Design review of a minibinder against the Mycolicibacterium smegmatis glucitol operon repressor

Target sequence: MDALVGPVAETAIASFRVDATYVGVHGIDPDAGLTSPNIAEAHTNRALIAIGAKLVVLADHTKYGEIGTNVFADLRQVDTLITDDRLADADRATLAGLVGTVMTAEVTTQP

Starting binder, 69 residues: MLEPVRLPDGEVILYNTDDGEPLRLPPEAKRYVAKAVPPYDEAYGEELARRSPALAEVYRESLRRARAR

The two are predicted to dock like this:
């Protein structure tokens, strides 16, 4: 389901239940949680989180410690974090203590 | 930002929208992420392949696999 914006979109999303949702994020921080600089994105992400039994977050290492203006979730709500192989070991360990599972997506420049 | 995309052969990868870097979707994540990703869209795939040589190579190899079946 494509992201929707606004109150009407939230109502439509809330009518669905799914096994899992995935969200890409602009910020993931151990204290602030999941954040976005875009209020419409945060609004949509809150709705997506509400309908899924599991929350899968997609965030490369550059998003660690980034704090946008709109907090939309606590890291303890995250079942799975998929990150790249450039996230520092200490930061990965910190996130592993907060989310359910941390997985690594390796760069695939070889077909 | 990391986003998933479906390739011509049906396989799903992640790519970084900032620089077009392709990443392998962890096998453990396939049952959650791959199900939610729309079918391969040729026009969109061609646009993504223009963003970076790495994406173009991944798309080309995936197309070969799809046609070899």
């Amino acid at each position: 389901m494509d992201a929707l914006v606004g109150p009407v979109a939230e109502t439509a999303i809330a009518s669905f239940r799914v096994d899992a949702t995935y969200v890409g994020v602009h910020g993931i921080d151990p204290d602030a949680g999941l954040t976005s600089p875009n209020i419409a994105e945060a609004h949509t992400n809150r709705a997506l989180i509400a309908i899924g039994a599991k929350l899968v977050v997609l965030a490369d290492h550059t998003k660690y410690g980034e704090i946008g203006t709109n907090v939309f979730a606590d890291l303890r709500q995250v079942d799975t974090l998929i990150t790249d192989d450039r996230l520092a070991d200490a930061d990965r360990a910190t996130l592993a203590g907060l989310v359910g599972t941390v997985m690594t997506a390796e760069v695939t420049t070889q077909p | 930002m990391l986003e998933p995309v479906r390739l011509p052969d049906g396989e799903v990868i992640l790519y970084n929208t900032d620089d077009g870097e392709p990443l392998r979707l962890p096998p453990e994540a396939k049952r959650y992420v791959a199900k939610a990703v729309p079918p391969y869209d040729e026009a969109y795939g061609e646009e993504l392949a223009r963003r970076s040589p790495a994406l173009a190579e991944v798309y080309r190899e995936s197309l070969r696999r799809a046609r070899a079946r």

In the starting complex, the binder's third strand paired with the target's backbone at E106 and T108. The binder's N-terminus lay against target G24 to H26 and L58 to D60, and its first helix reached target Y22 and M103. All structures and binding changes here were computed, with none measured. Each mutant was made from the incumbent, the best design up to that point, and compared with it.

Mutant 1. N16→W replaced a second-strand asparagine that hydrogen-bonded to target D60. In the prediction, it seemed highly unfavorable to binding. No reliable pose emerged. A bulky indole probably could not reproduce the small amide's fit beside the carboxylate.

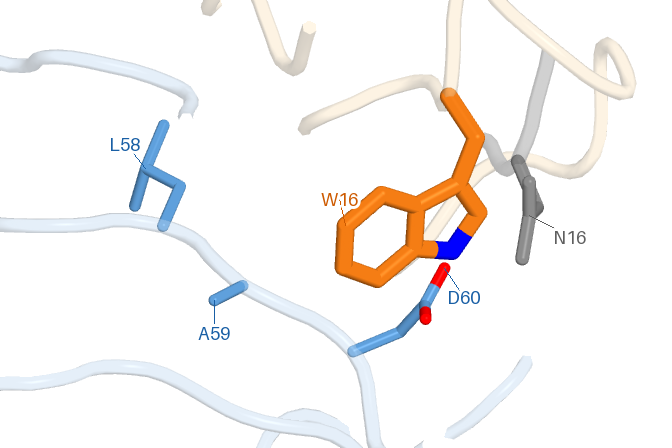
N16→W near target L58, A59 and D60, with the old side chain gray, the new one orange and target residues blue. Each close-up shows one of several predicted models, with close polar atoms joined by dashes; the description keeps to bonds found in a majority of the models.

Mutant 2. E21→D shortened a third-strand glutamate that formed a salt bridge with target R86 and rested on V107. It tended to worsen predicted binding greatly, and the complex could not be modelled with confidence. The charge was unchanged, so the cause may have been aspartate's poorer fit to strands, or its having less carbon chain to lay against V107.

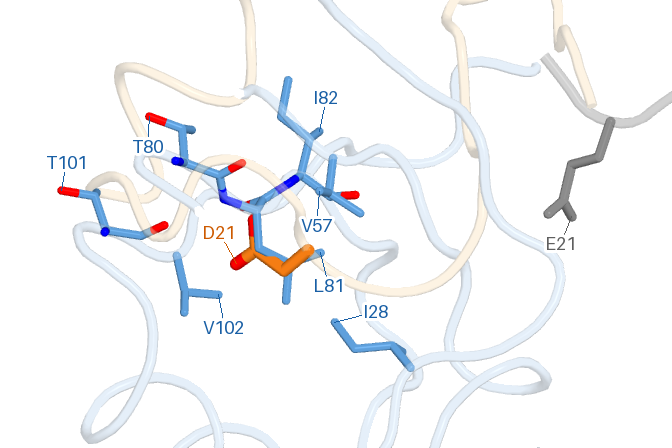
E21→D, with the mutant laid onto the earlier design's pose, showing target residues including I28, V57, T80 and I82.

Mutant 3. L23→F + Y32→F changed two contact residues. Third-strand L23 lay against target D84 and A105 to V107, while Y32, in the first helix, touched target A20 and hydrogen-bonded to K54. In this binder, the pair reduced predicted binding. F23 kept the same partners, F32 moved to target V56 and M103, and binder N16 lost its bond to target D60. The missing hydrogen bonds may have mattered, but neither substitution could be blamed individually.

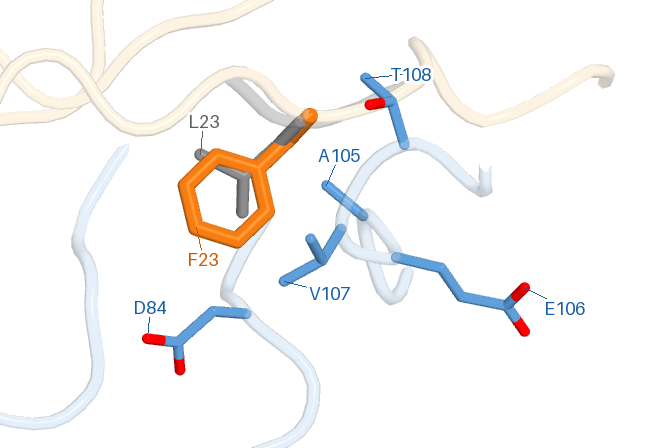
L23→F beside target D84 and A105 to T108.

Mutant 4. L23→F + A54→K combined the same strand substitution with one at a third-helix alanine that made no stable target contact. Together they sharply weakened modelled binding. F23 again kept leucine's partners and binder K54 found none, so the contacts did not explain the loss. Two setbacks containing F23 cast suspicion on the larger ring without isolating it.

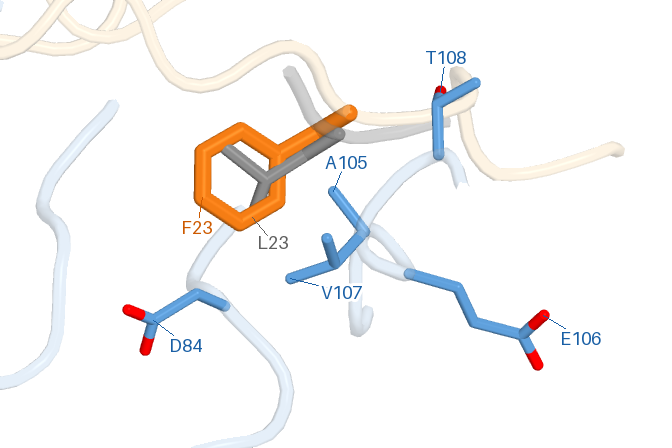
L23→F with target D84, A105, E106, V107 and T108.

Mutant 5. L23→G + E61→K removed the side chain lying along target A105 to V107 and reversed a third-helix charge that had no lasting partner. The prediction flagged this mutant as probably far looser than the incumbent, and gave no dependable pose. Glycine would sacrifice both packing and strand rigidity, though the charge reversal may have contributed.

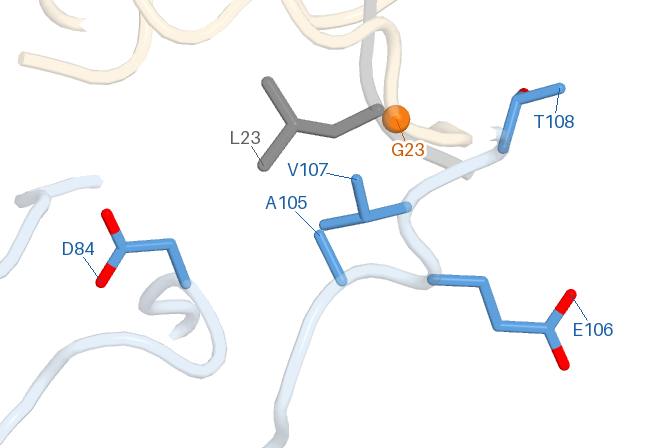
L23→G next to target D84 and A105 to T108.

Mutant 6. L14→F enlarged a second-strand leucine that only grazed target L58, I82 and A105. It appeared strongly unfavorable to predicted binding, and the binder's placement became uncertain. Light contact need not mean spare room: the rigid ring may have crowded this hydrophobic patch or the binder's own core.

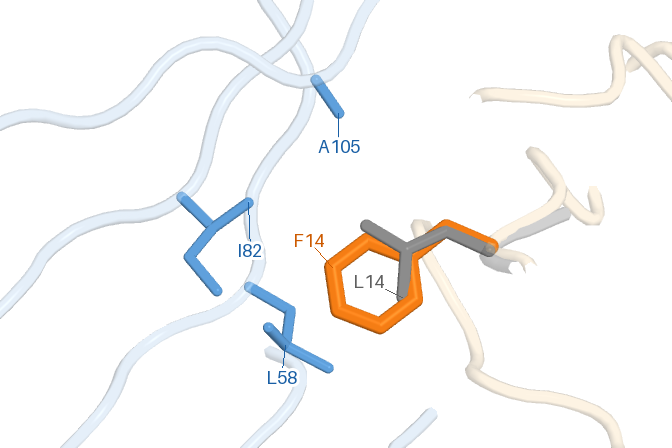
L14→F among target L58, I82 and A105.

Mutant 7. M1→L + L2→R altered the N-terminus, where M1 covered target G24 to H26 and L2 covered target L58 to D60. The pair tended to make computed binding much worse, leaving no credible pose. Arginine might have paired with D60, but it also put a charge where leucine had met nonpolar surface, a plausible cost.

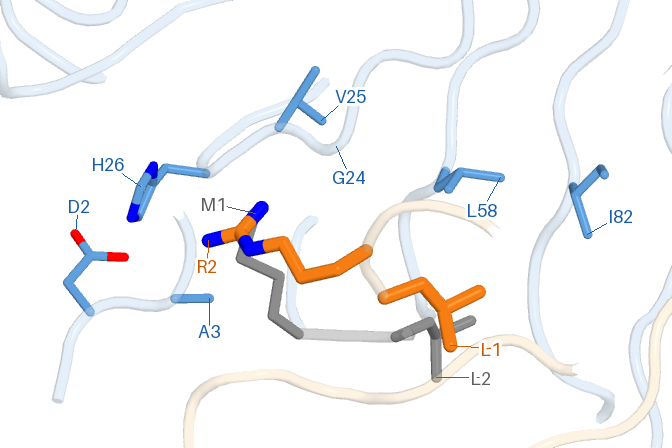
M1→L + L2→R, with target residues including G24, V25, H26 and L58.

Mutant 8. M1→L alone changed the methionine lying over target G24 to H26. In this binder, it reduced predicted binding. L1 kept V25 and H26 but lost G24, suggesting that the longer, unbranched methionine fitted better. New contacts from binder Y32 to target V56 and binder K35 to target D19 did not compensate. The drop was smaller than in mutant 7, implicating L2→R in the additional loss there.

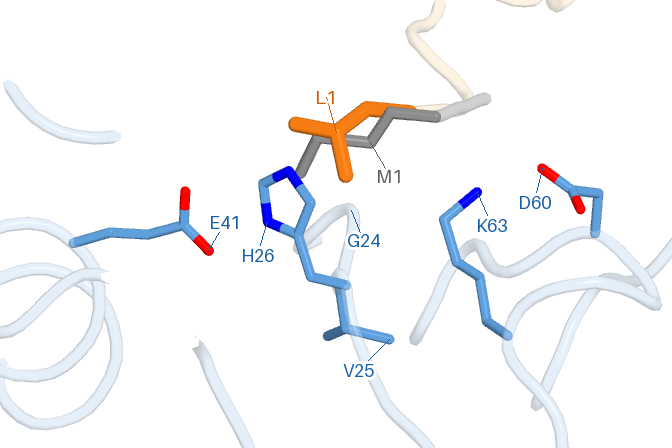
M1→L with target G24, V25, H26, E41, D60 and K63.

Mutant 9. Y32→L replaced the first-helix tyrosine that touched target A20 and hydrogen-bonded to K54. It improved predicted binding, and the mutant became the incumbent. L32 settled against target Y22, V56 and T80, with a backbone hydrogen bond to Y22. Nearby, binder A29 gained target M103, and binder P26 traded target I82 and M103 for T104. Leucine probably seated the helix better on this largely nonpolar sheet surface, outweighing the lost bond to K54.

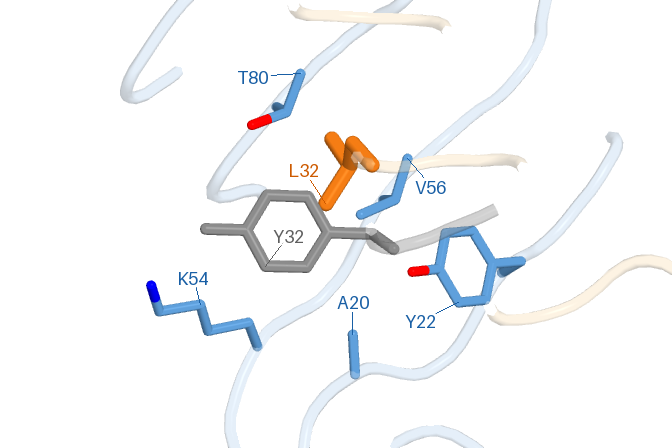
Y32→L amid target A20, Y22, K54, V56 and T80.

Mutant 10. L55→A + E57→A trimmed two third-helix residues, neither in regular contact with the target. The pair was flagged as probably tighter than the incumbent in the model, and both were carried forward. A57 brushed target T109 and binder V58 gained target Q110, while binder E21 lost its salt bridge to target R86. Small, helix-favoring alanines may have eased the approach to the target's C-terminal tail, though their separate effects were unknown.

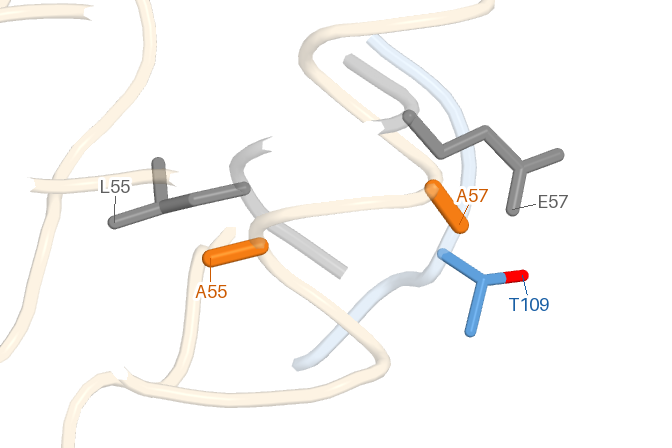
L55→A + E57→A, with target T109.

Mutant 11. E61→P + R65→E changed the same helix, where E61 now rested on target P111 and R65 skimmed Q110 and P111. The combination seemed unfavorable to predicted binding. Neither new residue held on to the target, and binder V58 lost target Q110, although the salt bridge to target R86 returned. Proline could have distorted the helix, and glutamate could have been repelled by the target's terminal carboxylate.

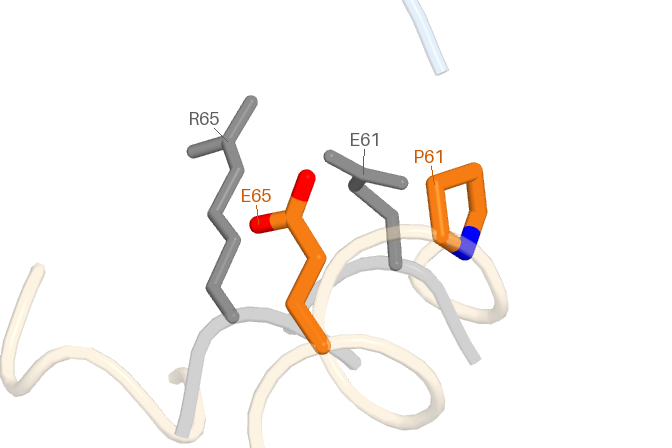
E61→P + R65→E, with the old binder laid onto the new pose and no target residue close enough to be drawn.

Mutant 12. P26→L + S62→E replaced a loop proline lying on target T104 and a third-helix serine just reaching target P111. These tended to worsen modelled binding severely. L26 made only glancing contact with target T104 and E106, and E62 had no consistent partner. A more flexible loop or an acid near the tail could each have been responsible.

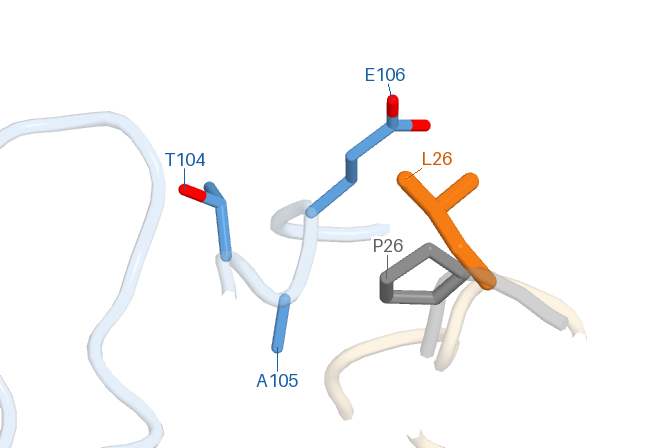
P26→L near target T104, A105 and E106.

Mutant 13. V33→T put a hydroxyl in place of a methyl on a first-helix residue that leaned on target Y22. In this binder, it greatly reduced predicted binding. T33 kept that contact and added a backbone hydrogen bond to Y22, but binder A29 lost target M103 and binder L32 lost target V56. Despite its similar shape, the more polar side chain apparently unsettled the helix's hydrophobic packing.

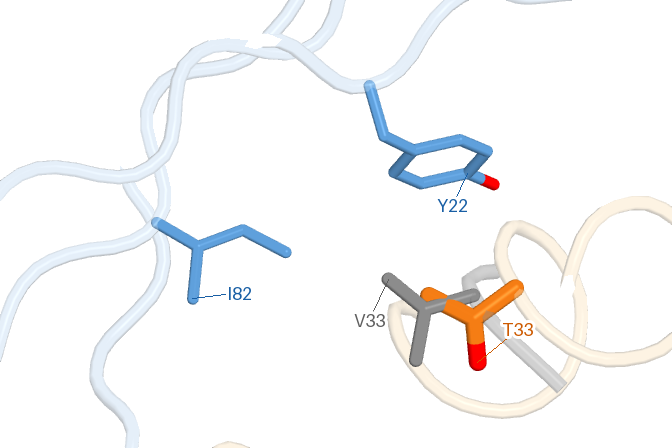
V33→T beside target Y22 and I82.

Mutant 14. A29→V enlarged the first-helix alanine facing target M103. It weakened computed binding by a wide margin. V29 kept M103 and also reached target I82, but binder P4 lost target L58 and binder R24 lost its packing against target T108. Valine, branched close to the backbone and less suited to helices, may have acted as a wedge.

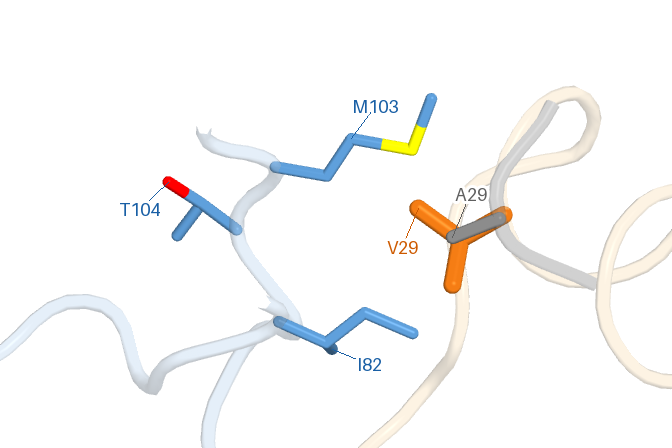
A29→V with target I82, M103 and T104.

Mutant 15. S62→E alone changed the serine at the edge of target P111. The prediction flagged it as probably much looser than the incumbent. The pose shifted, E62 only brushed target Q110, and packing was lost between binder P22 and target T108 and between binder V58 and target Q110. Added bulk or negative charge likely disturbed the tail. This substitution could have accounted for mutant 12, leaving the effect of P26→L unresolved.

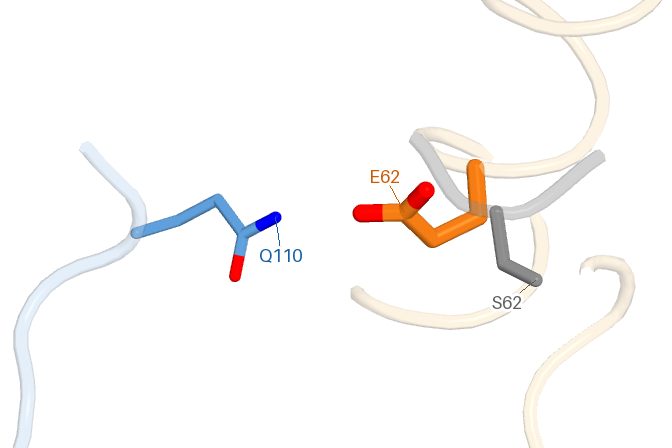
S62→E near target Q110, with the old binder laid onto the new pose.

Mutant 16. L2→M replaced the first-strand leucine lying on target L58, A59 and D60. It seemed very unfavorable to predicted binding. M2 kept those partners and reached target T83, while binder R24 and V58 lost packing on target T108 and Q110, respectively. The local contacts offered no clear explanation, though leucine's branched shape may have positioned the strand better.

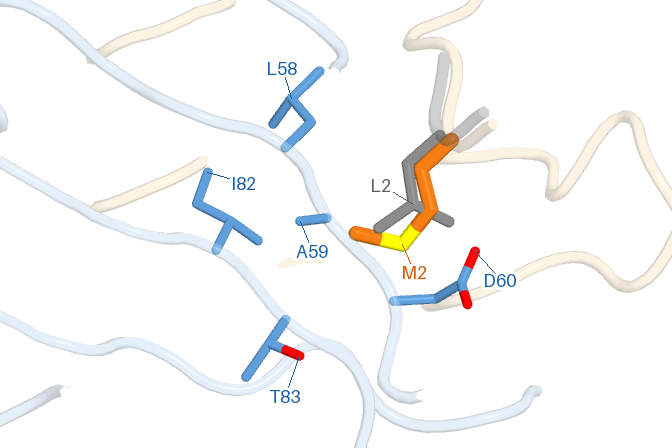
L2→M with target L58, A59, D60, I82 and T83.

Mutant 17. I13→W + E21→L changed a second-strand isoleucine that scarcely reached target P111 and the glutamate resting on target V107. The pair tended to improve predicted binding and was taken into the incumbent. W13 spread along target T108 to P111, and L21 kept V107. Binder R24 gained packing on target Q110 and P111 and a hydrogen bond to the P111 backbone, although binder V58 lost Q110. The indole probably gave the tail a broad platform, and leucine may have suited V107, but the credit could not be divided.

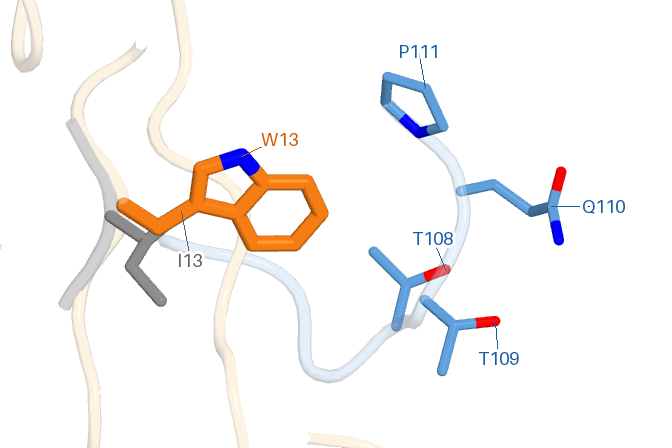
I13→W alongside target T108, T109, Q110 and P111.

Mutant 18. L32→F put a ring in place of the leucine now lying on target V56, T80 and M103, with its backbone bonded to target Y22. In this binder, it markedly reduced modelled binding. F32 kept that bond and packed against Y22, V56 and M103, but lost T80, while binder W13 lost target T109 to P111. The ring may have repositioned the binder enough to disturb the distant tail.

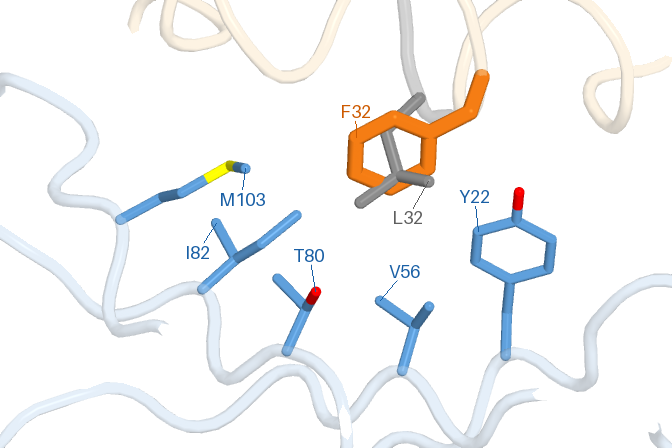
L32→F among target Y22, V56, T80, I82 and M103.

Mutant 19. L32→H offered a smaller, polar ring to the same leucine's partners, target V56, T80 and M103. It weakened predicted binding substantially. H32 kept the backbone bond to target Y22 and the M103 contact but lost V56 and T80, and binder W13 and R24 both lost packing on the tail. As with tyrosine and phenylalanine, a flat ring seemed to fit here less well than leucine.

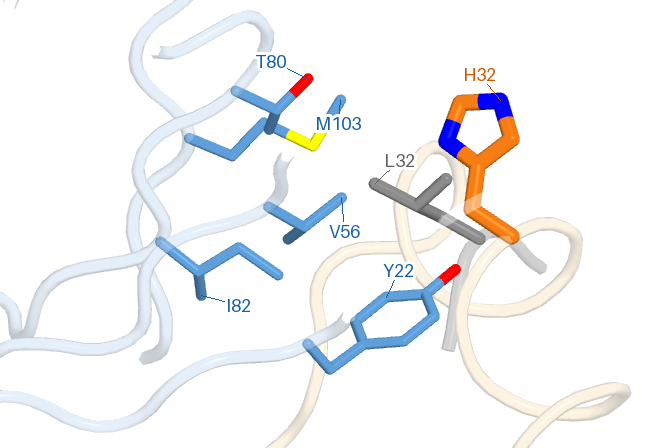
L32→H with target Y22, V56, T80, I82 and M103.

The best design was mutant 17, carrying I13→W + E21→L + Y32→L + L55→A + E57→A. It had a confidently modelled interface and was predicted to bind far better than the start.

Final binder: MLEPVRLPDGEVWLYNTDDGLPLRLPPEAKRLVAKAVPPYDEAYGEELARRSPAAAAVYRESLRRARAR

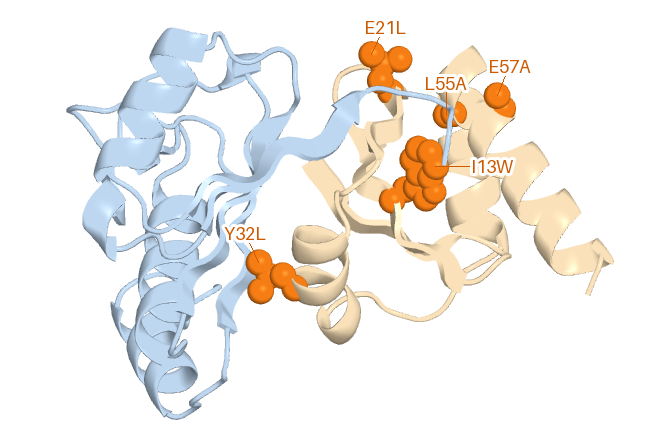
The whole final complex, with the target pale blue, the binder pale orange and side chains that differ from the start as orange spheres.

For this target, the predictions favored a paired strand with closely fitted nonpolar contacts around it. Binder P22 and R24 supplied the backbone bonds to target T108 and E106, R24 added a salt bridge to E106, and leucines at 21 and 23 lay against target V107. The salt bridge to target R86 appeared dispensable. Toward target G24 to H26 and L58 to K63, the preferred binder residues were methionine at 1, leucine at 2 and 14, and asparagine at 16 for its bond to D60, with binder D18 paired to K63.

Against target Y22, V56, T80 and M103, the models favored a helix with a small alanine at 29, a branched aliphatic leucine at 32 and a nonpolar valine at 33. At the target's tail, they favored a broad tryptophan at 13 and alanines at 55 and 57, each supported only as part of a pair. The tail contacts involved the end of the modelled chain and might differ in a longer protein.

The predictions argued against aromatic rings at binder positions 14, 16 and 32, extra bulk at 29, a hydroxyl at 33, aspartate at 21 and glutamate at 62. Paired substitutions also advised caution with arginine at 2, phenylalanine or glycine at 23, and proline in the third helix. Even conservative substitutions that gained a local contact could be predicted to bind much worse, often alongside lost packing elsewhere on the interface.